Nanobody swaps against a Croceibacter DUF306 protein

The target is a DUF306 domain-containing protein from Croceibacter.

Target sequence: MKAILKISLILTIFCLYSCAETQQVLETTGRVQLDGTYTITTLNGDSVNGMTINFSGITKRVSGNGGCNQYFADYTLNNLTLSIGDIGATKKACPNLDNETELFEALANVGSYNSVGKSLTLYSKDNNDVLIEATEN

Starting nanobody, numbered sequentially along its chain: EVQLVESGGGLVQTGDSLRLSCAASGSISGIQSMAWFRQAPGKQRELVARVYSSGSTTYADFAKVRFTISRDTAKQTVYLQMSSLRPEDTAVYYCAVLIRLRKYWGQGTQVTVSS

This is the structural model for those sequences.
């Protein structure tokens, strides 16, 4: 067997591996982008109404309505690891702010997400429980 | 370890009242809310009422007038006072508590309202 044939076979194998790695990176990069407006459908396993969450993929800000107040925070995203920073909110007086407080406590405990089609799921950083389920508008 | 024990269910007639109780015990420091849910045969489980650690309450629309949720903090017990019961209130009623963002469920208590 000639040394030229062996070198050609090795180069061919290397090219195939490189193509596979490139395809894998593109798929991973596509999954880490989080952008859009969602209606929150469940909070800590309960159906909820009047809550929204919006992710800006450009500014890396999350915002929405907590049922009474508008809220906002910075977020960081690395692959599926999601961290939401300190939550600021408007200070409207409403008859019941406890739902909104529960949402803010849940958001502060988010550690990861999964996005499939229009569905978004946010998971606890402490135990991987589902904290929030939402549907893209 | 969290234990929830519901009681007070049973068979009653239309127009009757019934009081459900749920006692929480075990590793229950940090309760954020206590709630009653119900599930009729073939239907999804739905919220009836919730009481938060602040004392604030929320009710489903069907429950706002006829049902009252309350909590005894010393006993860590939540109650559901149901008045003017109707056949459509027939369901298994479940106690739920939220503790440090984790939800725990009771086994349920049957309420049956006859015509």
């Amino acid at each position: 067997m000639k040394a030229i044939l062996k070198i050609s076979l090795i180069l061919t194998i290397f090219c195939l591996y490189s193509c596979a790695e490139t395809q894998q990176v593109l798929e991973t990069t596509g999954r880490v982008q989080l952008d859009g407006t969602y209606t929150i459908t469940t909070l800590n396993g309960d159906s909820v109404n009047g809550m929204t969450i919006n992710f800006s993929g450009i500014t890396k800000r999350v915002s929405g309505n907590g049922g009474c107040n508008q809220y906002f925070a910075d977020y960081t995203l690395n692959n599926l690891t999601l961290s939401i920073g300190d939550i600021g909110a408007t200070k409207k007086a409403c008859p019941n702010l406890d739902n909104e407080t529960e949402l803010f406590e849940a958001l502060a405990n988010v550690g990861s997400y999964n996005s499939v089609g229009k569905s978004l799921t946010l998971y606890s950083k402490d135990n991987n429980d589902v904290l929030i389920e939402a549907t893209e508008n | 370890e969290v234990q929830l024990v519901e009681s007070g269910g049973g068979l009653v007639q239309t127009g009757d009242s019934l009081r459900l109780s749920c006692a929480a015990s075990g590793s229950i420091s940090g309760i954020q809310s206590m709630a009653w849910f119900r599930q009729a045969p073939g239907k999804q489980r739905e919220l009836v009422a919730r009481v938060y650690s602040s004392g604030s309450t929320t009710y489903a629309d069907f429950a706002k007038v006829r049902f009252t949720i309350s909590r005894d903090t010393a006993k860590q017990t939540v109650y559901l006072q149901m008045s003017s019961l109707r056949p459509e209130d027939t369901a298994v009623y479940y106690c739920a508590v939220l503790i440090r963002l984790r939800k725990y469920w009771g086994q349920g208590t049957q309420v049956t309202v006859s015509s």

All structures and outcomes here come from computer prediction, and none has been measured in an experiment.

1. What happens when the nanobody takes Y52R in CDR2 and K103H in CDR3? Prediction: The modelled interaction gets much weaker. In the starting design, Y52 rests against target D98 and hydrogen-bonds to target N99, while K103 bonds to the backbone of target N44 and forms a salt bridge with target D46. The variant has no reliable placement, and this round cannot separate the two swaps. The start remains the running best.

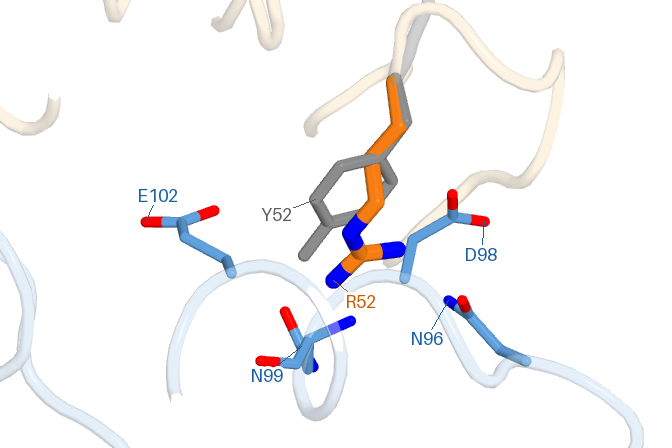
Y52R is overlaid on the earlier pose near target D98, N99 and E102, with the old side chain gray, the new one orange and target residues blue. The close-ups each come from a single predicted structure, whose polar contacts are dashed; the text follows the consensus of the predictions, so the two can differ.

2. How does the nanobody fare with L101G and R102K, both in CDR3? Prediction: Binding is expected to fall sharply. L101 lies against target E105, A106, N109 and L131, and R102 touches target N127 and pairs with target D129. Glycine removes a nonpolar side chain, and lysine keeps the charge without arginine's flat tip. Either could matter, but the new contacts are uncertain, and neither swap is kept.

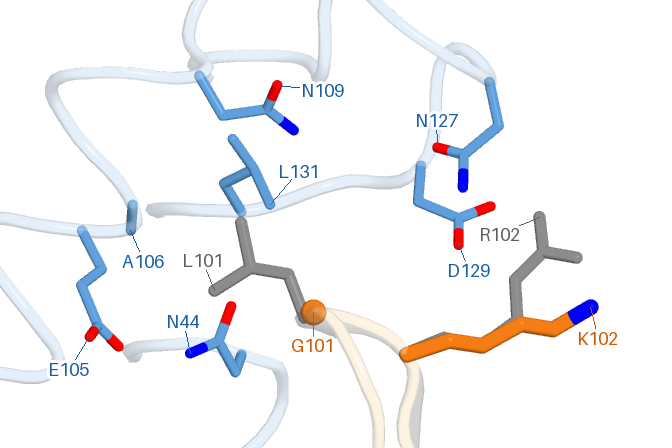
L101G and R102K are overlaid on the earlier pose beside target E105, A106, N109, N127 and D129.

3. What does Y52R do by itself? Prediction: Predicted binding is greatly reduced, so this swap is damaging even without K103H. A positive charge might seem suited to target D98, yet no dependable arrangement emerges. Flexible arginine probably cannot replace the tyrosine ring against D98 or its hydrogen bond to target N99.

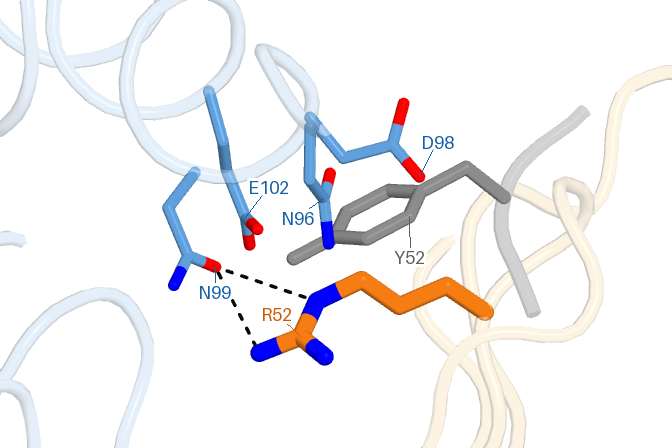
Y52R is shown with target N96, D98, N99 and E102.

4. What follows from S56N in the nanobody's CDR2? Prediction: The modelled interaction gets stronger. Both serine and asparagine hydrogen-bond to target D98, so the contacts alone do not explain the gain, though the longer amide may meet the carboxylate at a better distance. S56N is carried forward in the new running best.

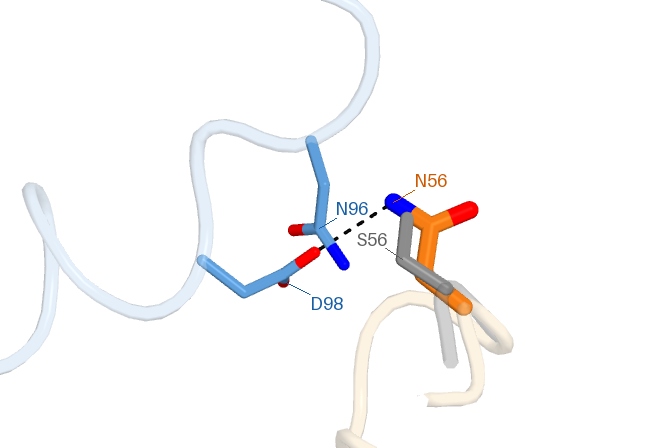
S56N appears beside target N96 and D98.

5. How do the CDR2 swaps S54T and N56D compare with this running best? Prediction: They leave the modelled interaction far weaker. Nanobody S54 and N56 both hydrogen-bond to target D98, whereas the variant cannot be placed with confidence. Aspartate may repel D98, and threonine's extra methyl may crowd it, but their effects are not separated.

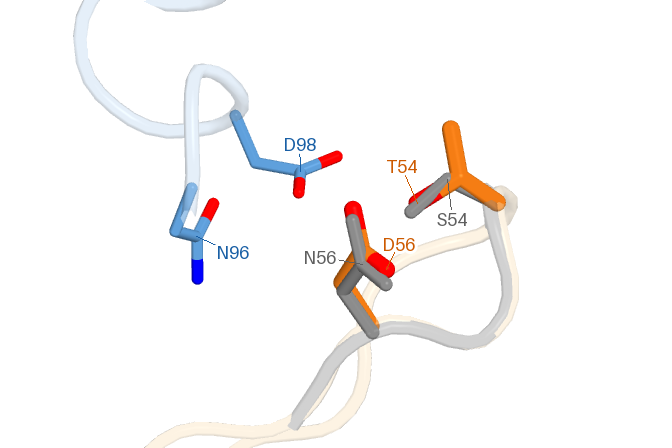
S54T and N56D are overlaid on the earlier pose near target N96 and D98.

6. What is the effect of Q32N in the nanobody's CDR1? Prediction: Predicted binding is reduced. The hydrogen bond to target E105 survives, so no lost contact accounts for the drop. Asparagine is one carbon shorter and may reach that partner less comfortably. Q32 stays.

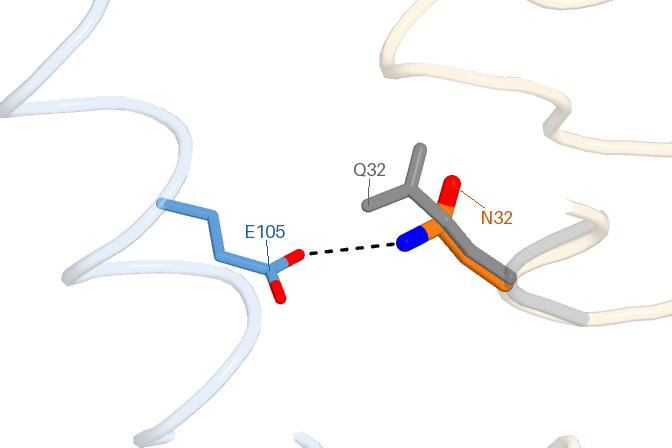
Q32N is drawn with target E105.

7. What comes of R50N in the nanobody's CDR2? Prediction: The modelled interaction weakens greatly. R50 forms a salt bridge with target D46, which a short, neutral asparagine cannot reproduce. Losing that charge pair is the likely cause, although the variant's position is too uncertain to show new contacts.

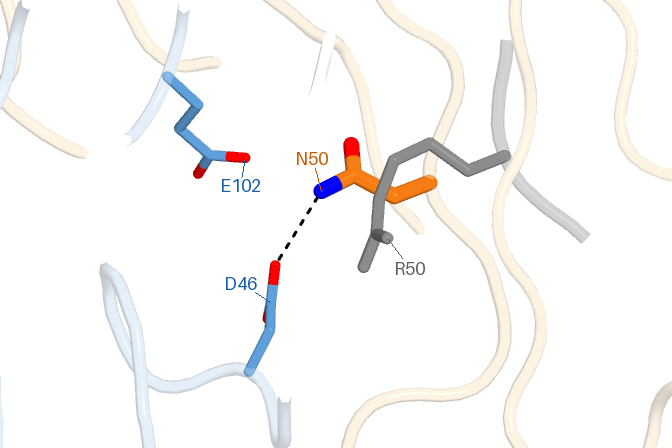
R50N is shown near target D46 and E102.

8. How does exchanging one aromatic residue for another, Y52W, affect the nanobody? Prediction: Predicted binding drops steeply, and no trustworthy complex results. Tyrosine fits against target D98 and bonds to target N99. Tryptophan is bulkier and has no hydroxyl, so it may fail to reproduce that fit in this design.

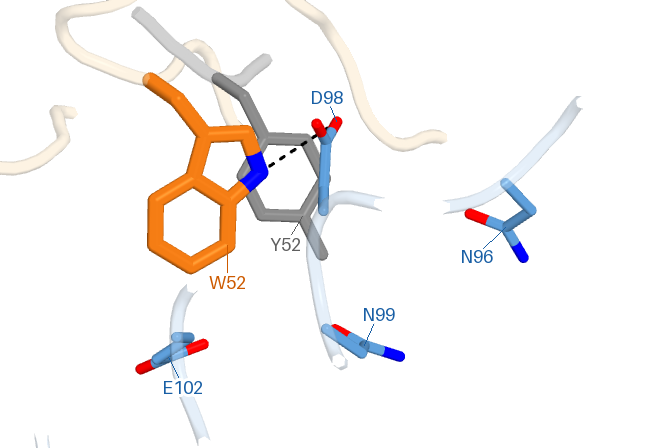
Y52W appears among target N96, D98, N99 and E102.

9. What about Y52G at the same position? Prediction: The modelled interaction is much weaker, with the nanobody's placement unresolved. Glycine offers no side chain to target D98 or N99 and may also loosen CDR2. The running best keeps Y52.

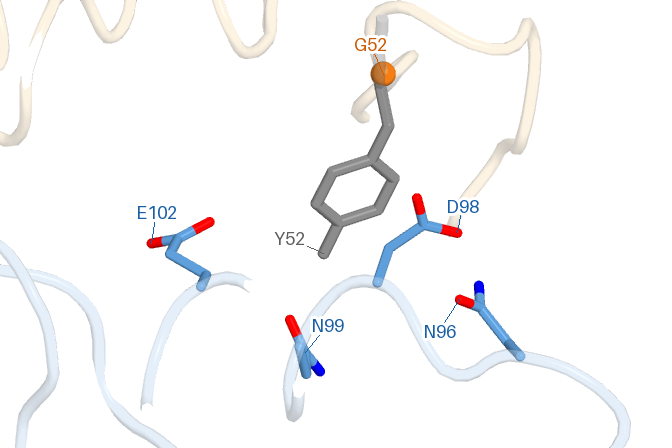
Y52G is overlaid on the earlier pose near target D98, N99 and E102.

10. What does K103R in the nanobody's CDR3 change? Prediction: Predicted binding is greatly reduced. Like lysine, arginine bonds to the backbone of target N44 and pairs with target D46, and nanobody F37 now touches D46 as well. These contacts do not explain the loss, though the larger charged group may fit less easily. K103 is retained.

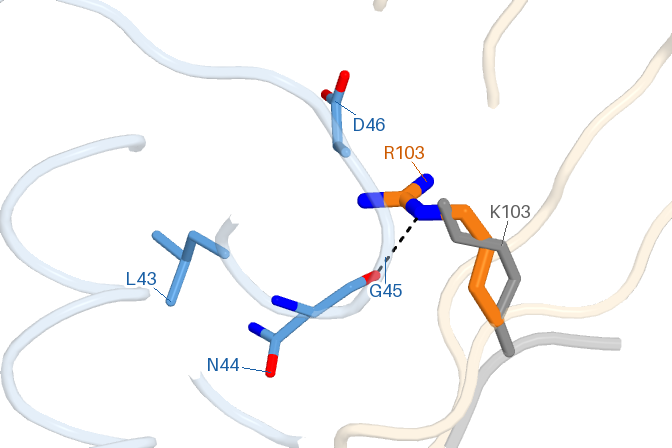
K103R is drawn beside target L43, N44, G45 and D46.

11. How does the nanobody respond to L98I and L101I in CDR3? Prediction: Its modelled interaction becomes far weaker. In the running best, L98 sits against target N44 and E102, and L101 against target E105, A106 and N109. The variant's contacts are unclear. Isoleucine is similarly nonpolar but branches nearer the backbone, which suggests that shape matters at one or both positions.

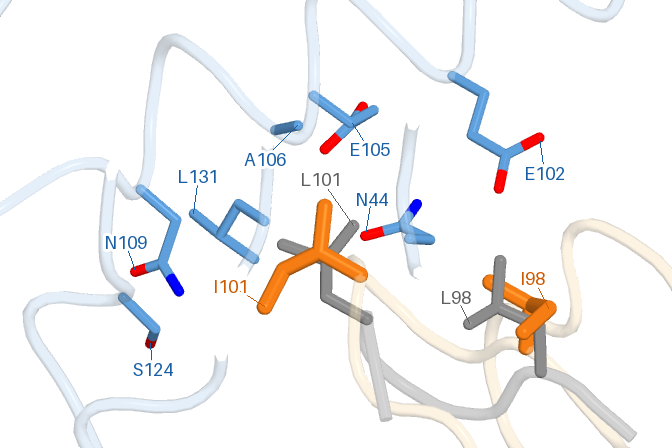
L98I and L101I are shown with target N44, E102, E105, A106 and N109.

12. Where does the single CDR3 swap R102G lead? Prediction: Predicted binding falls a long way, and the variant finds no convincing position. Glycine can neither lean on target N127 nor form arginine's salt bridge with target D129. Those losses, perhaps with added loop flexibility, plausibly account for the result.

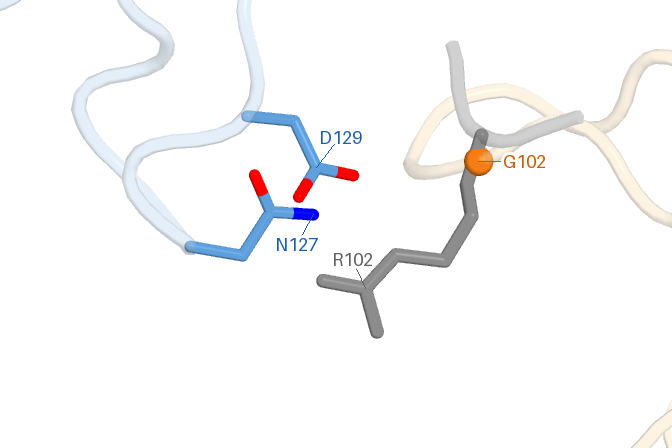
R102G is overlaid on the earlier pose beside target N127 and D129.

13. What results from Q32H in CDR1 together with S54A in CDR2? Prediction: The modelled interaction gets much weaker. Beforehand, Q32 hydrogen-bonds to target E105 and S54 to target D98, but afterward no contacts can be reliably assigned. Histidine changes the reach of the polar group and alanine removes a hydroxyl, so either or both could be responsible.

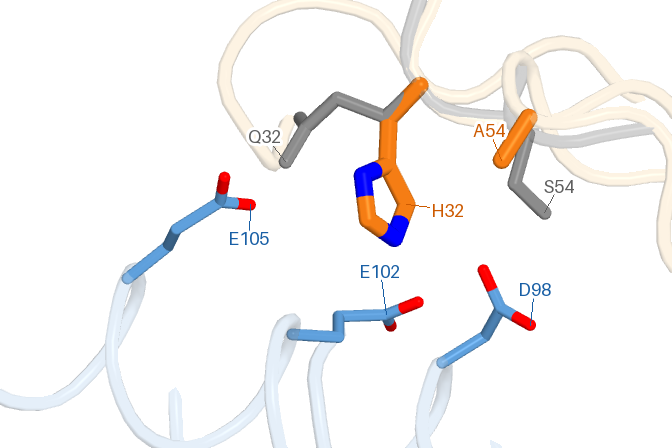
Q32H and S54A are overlaid on the earlier pose with target D98, E102 and E105.

14. How do L101T and K103H in CDR3 perform? Prediction: Predicted binding is sharply reduced, and the bound arrangement is uncertain. Threonine offers less nonpolar surface than leucine to target E105, A106 and N109. Histidine, short and mostly neutral, is unlikely to match lysine's bonds to target N44 and D46. Neither swap is tested alone.

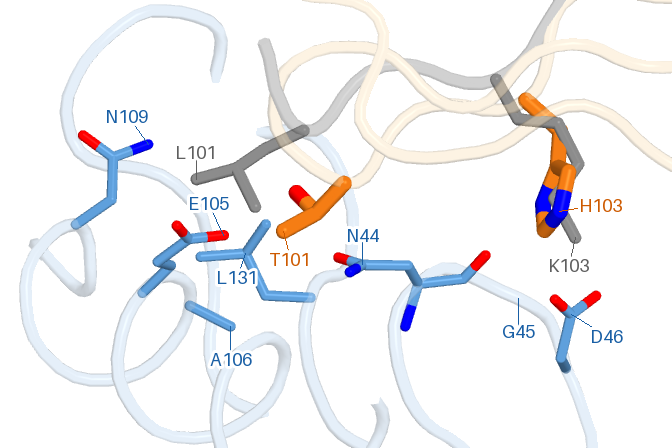
L101T and K103H are overlaid on the earlier pose near target N44, D46, E105, A106 and N109.

15. What happens with L98M and R102H in CDR3? Prediction: A much weaker modelled interaction follows, without a dependable placement. Methionine may settle less snugly than leucine against target N44 and E102, while histidine probably gives up arginine's salt bridge to target D129. The share due to each is unknown.

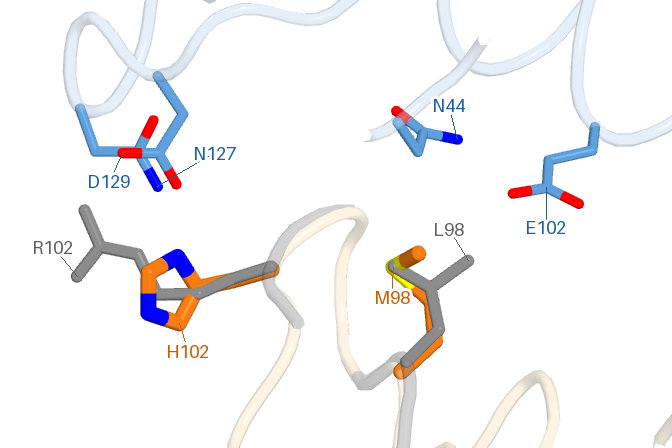
L98M and R102H appear with target N44, E102, N127 and D129.

16. What do Y52F and T58F do in CDR2? Prediction: They greatly reduce predicted binding and leave the new contacts unresolved. F52 keeps the ring that meets target D98 but lacks a hydroxyl to offer target N99. Nanobody T58 only grazes target N96, and a large ring there may be hard to accommodate. Either swap could contribute, and the running best still carries only S56N.

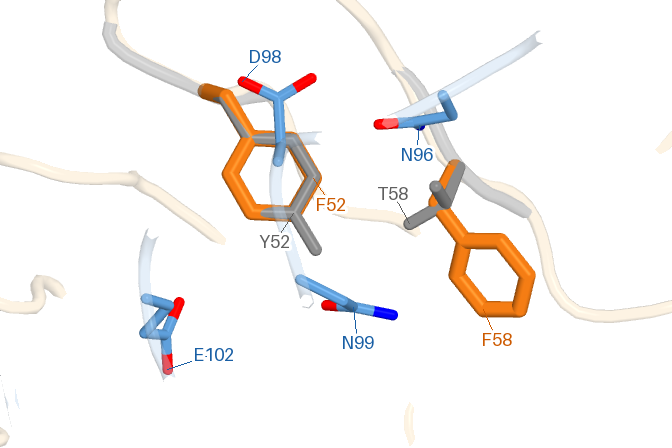
Y52F and T58F are overlaid on the earlier pose beside target N96, D98 and N99.

17. What is the outcome of S33K in CDR1 combined with Y52W in CDR2? Prediction: The modelled interaction gets much stronger. S33 has no lasting target contact, whereas K33 forms salt bridges with target D46 and E102. W52 loses tyrosine's hydrogen bond but lies against target D98, N99 and E102. Only S33K distinguishes this variant from round 8, so lysine makes the difference when tryptophan is present, perhaps by anchoring the nanobody so the larger ring can settle. Whether K33 would do as well with tyrosine is untested. Both swaps join the running best.

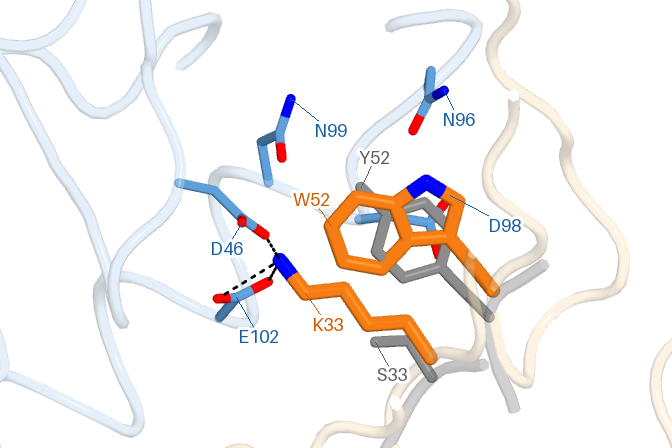
S33K and Y52W are shown with target D46, D98, N99 and E102.

18. How does R102L in CDR3 affect this running best? Prediction: Predicted binding is greatly reduced. Arginine rests on target N127 and pairs with target D129, while leucine only brushes them. Together with R102G, this suggests that the position needs reach and positive charge. The swap is dropped.

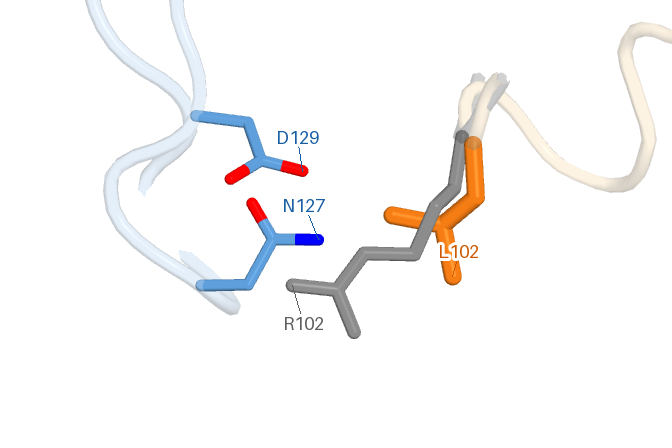
R102L is drawn beside target N127 and D129.

The overall best is the round 17 design, carrying S33K, Y52W and S56N. Its predicted binding is much improved over the start, and its interface is modelled with confidence.

Final sequence: EVQLVESGGGLVQTGDSLRLSCAASGSISGIQKMAWFRQAPGKQRELVARVWSSGNTTYADFAKVRFTISRDTAKQTVYLQMSSLRPEDTAVYYCAVLIRLRKYWGQGTQVTVSS

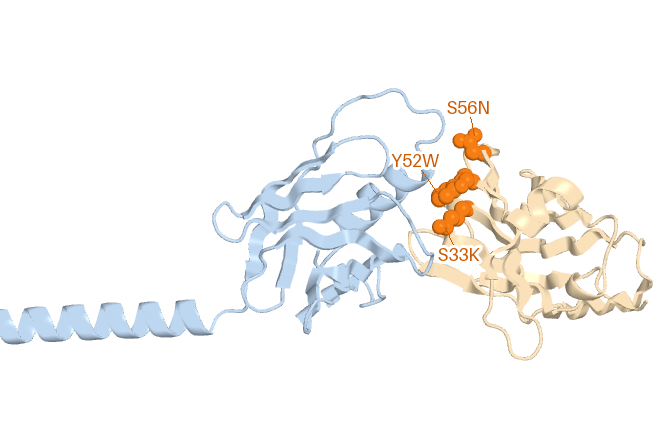
The whole final complex shows the target in pale blue and the nanobody in pale orange, with the side chains from S33K, Y52W and S56N as orange spheres.

The predictions favor a binder that meets this target's acidic residues with well-placed positive charges. Nanobody K33, R50 and K103 converge on target D46, K33 also reaches target E102, and nanobody R102 pairs with target D129. Charge alone is not enough, since arginine fares poorly at binder positions 52 and 103.

They also favor neutral hydrogen-bond donors of suitable length: glutamine at binder position 32 for target E105, and asparagine at 56, alongside S54, for target D98. Packing comes from an aromatic residue at 52, with tryptophan favored only in the company of K33, and from leucines at 98 and 101 against the target's N44 and its helical residues from E102 to N109. The case for binder S54 and the two leucines is less direct, because they change only in paired swaps.

The changes to avoid, on these predictions, are removing the binder's charge at 50 or 102, shortening Q32 and stripping the ring from 52. Placing an acid next to target D98 is probably unfavorable too.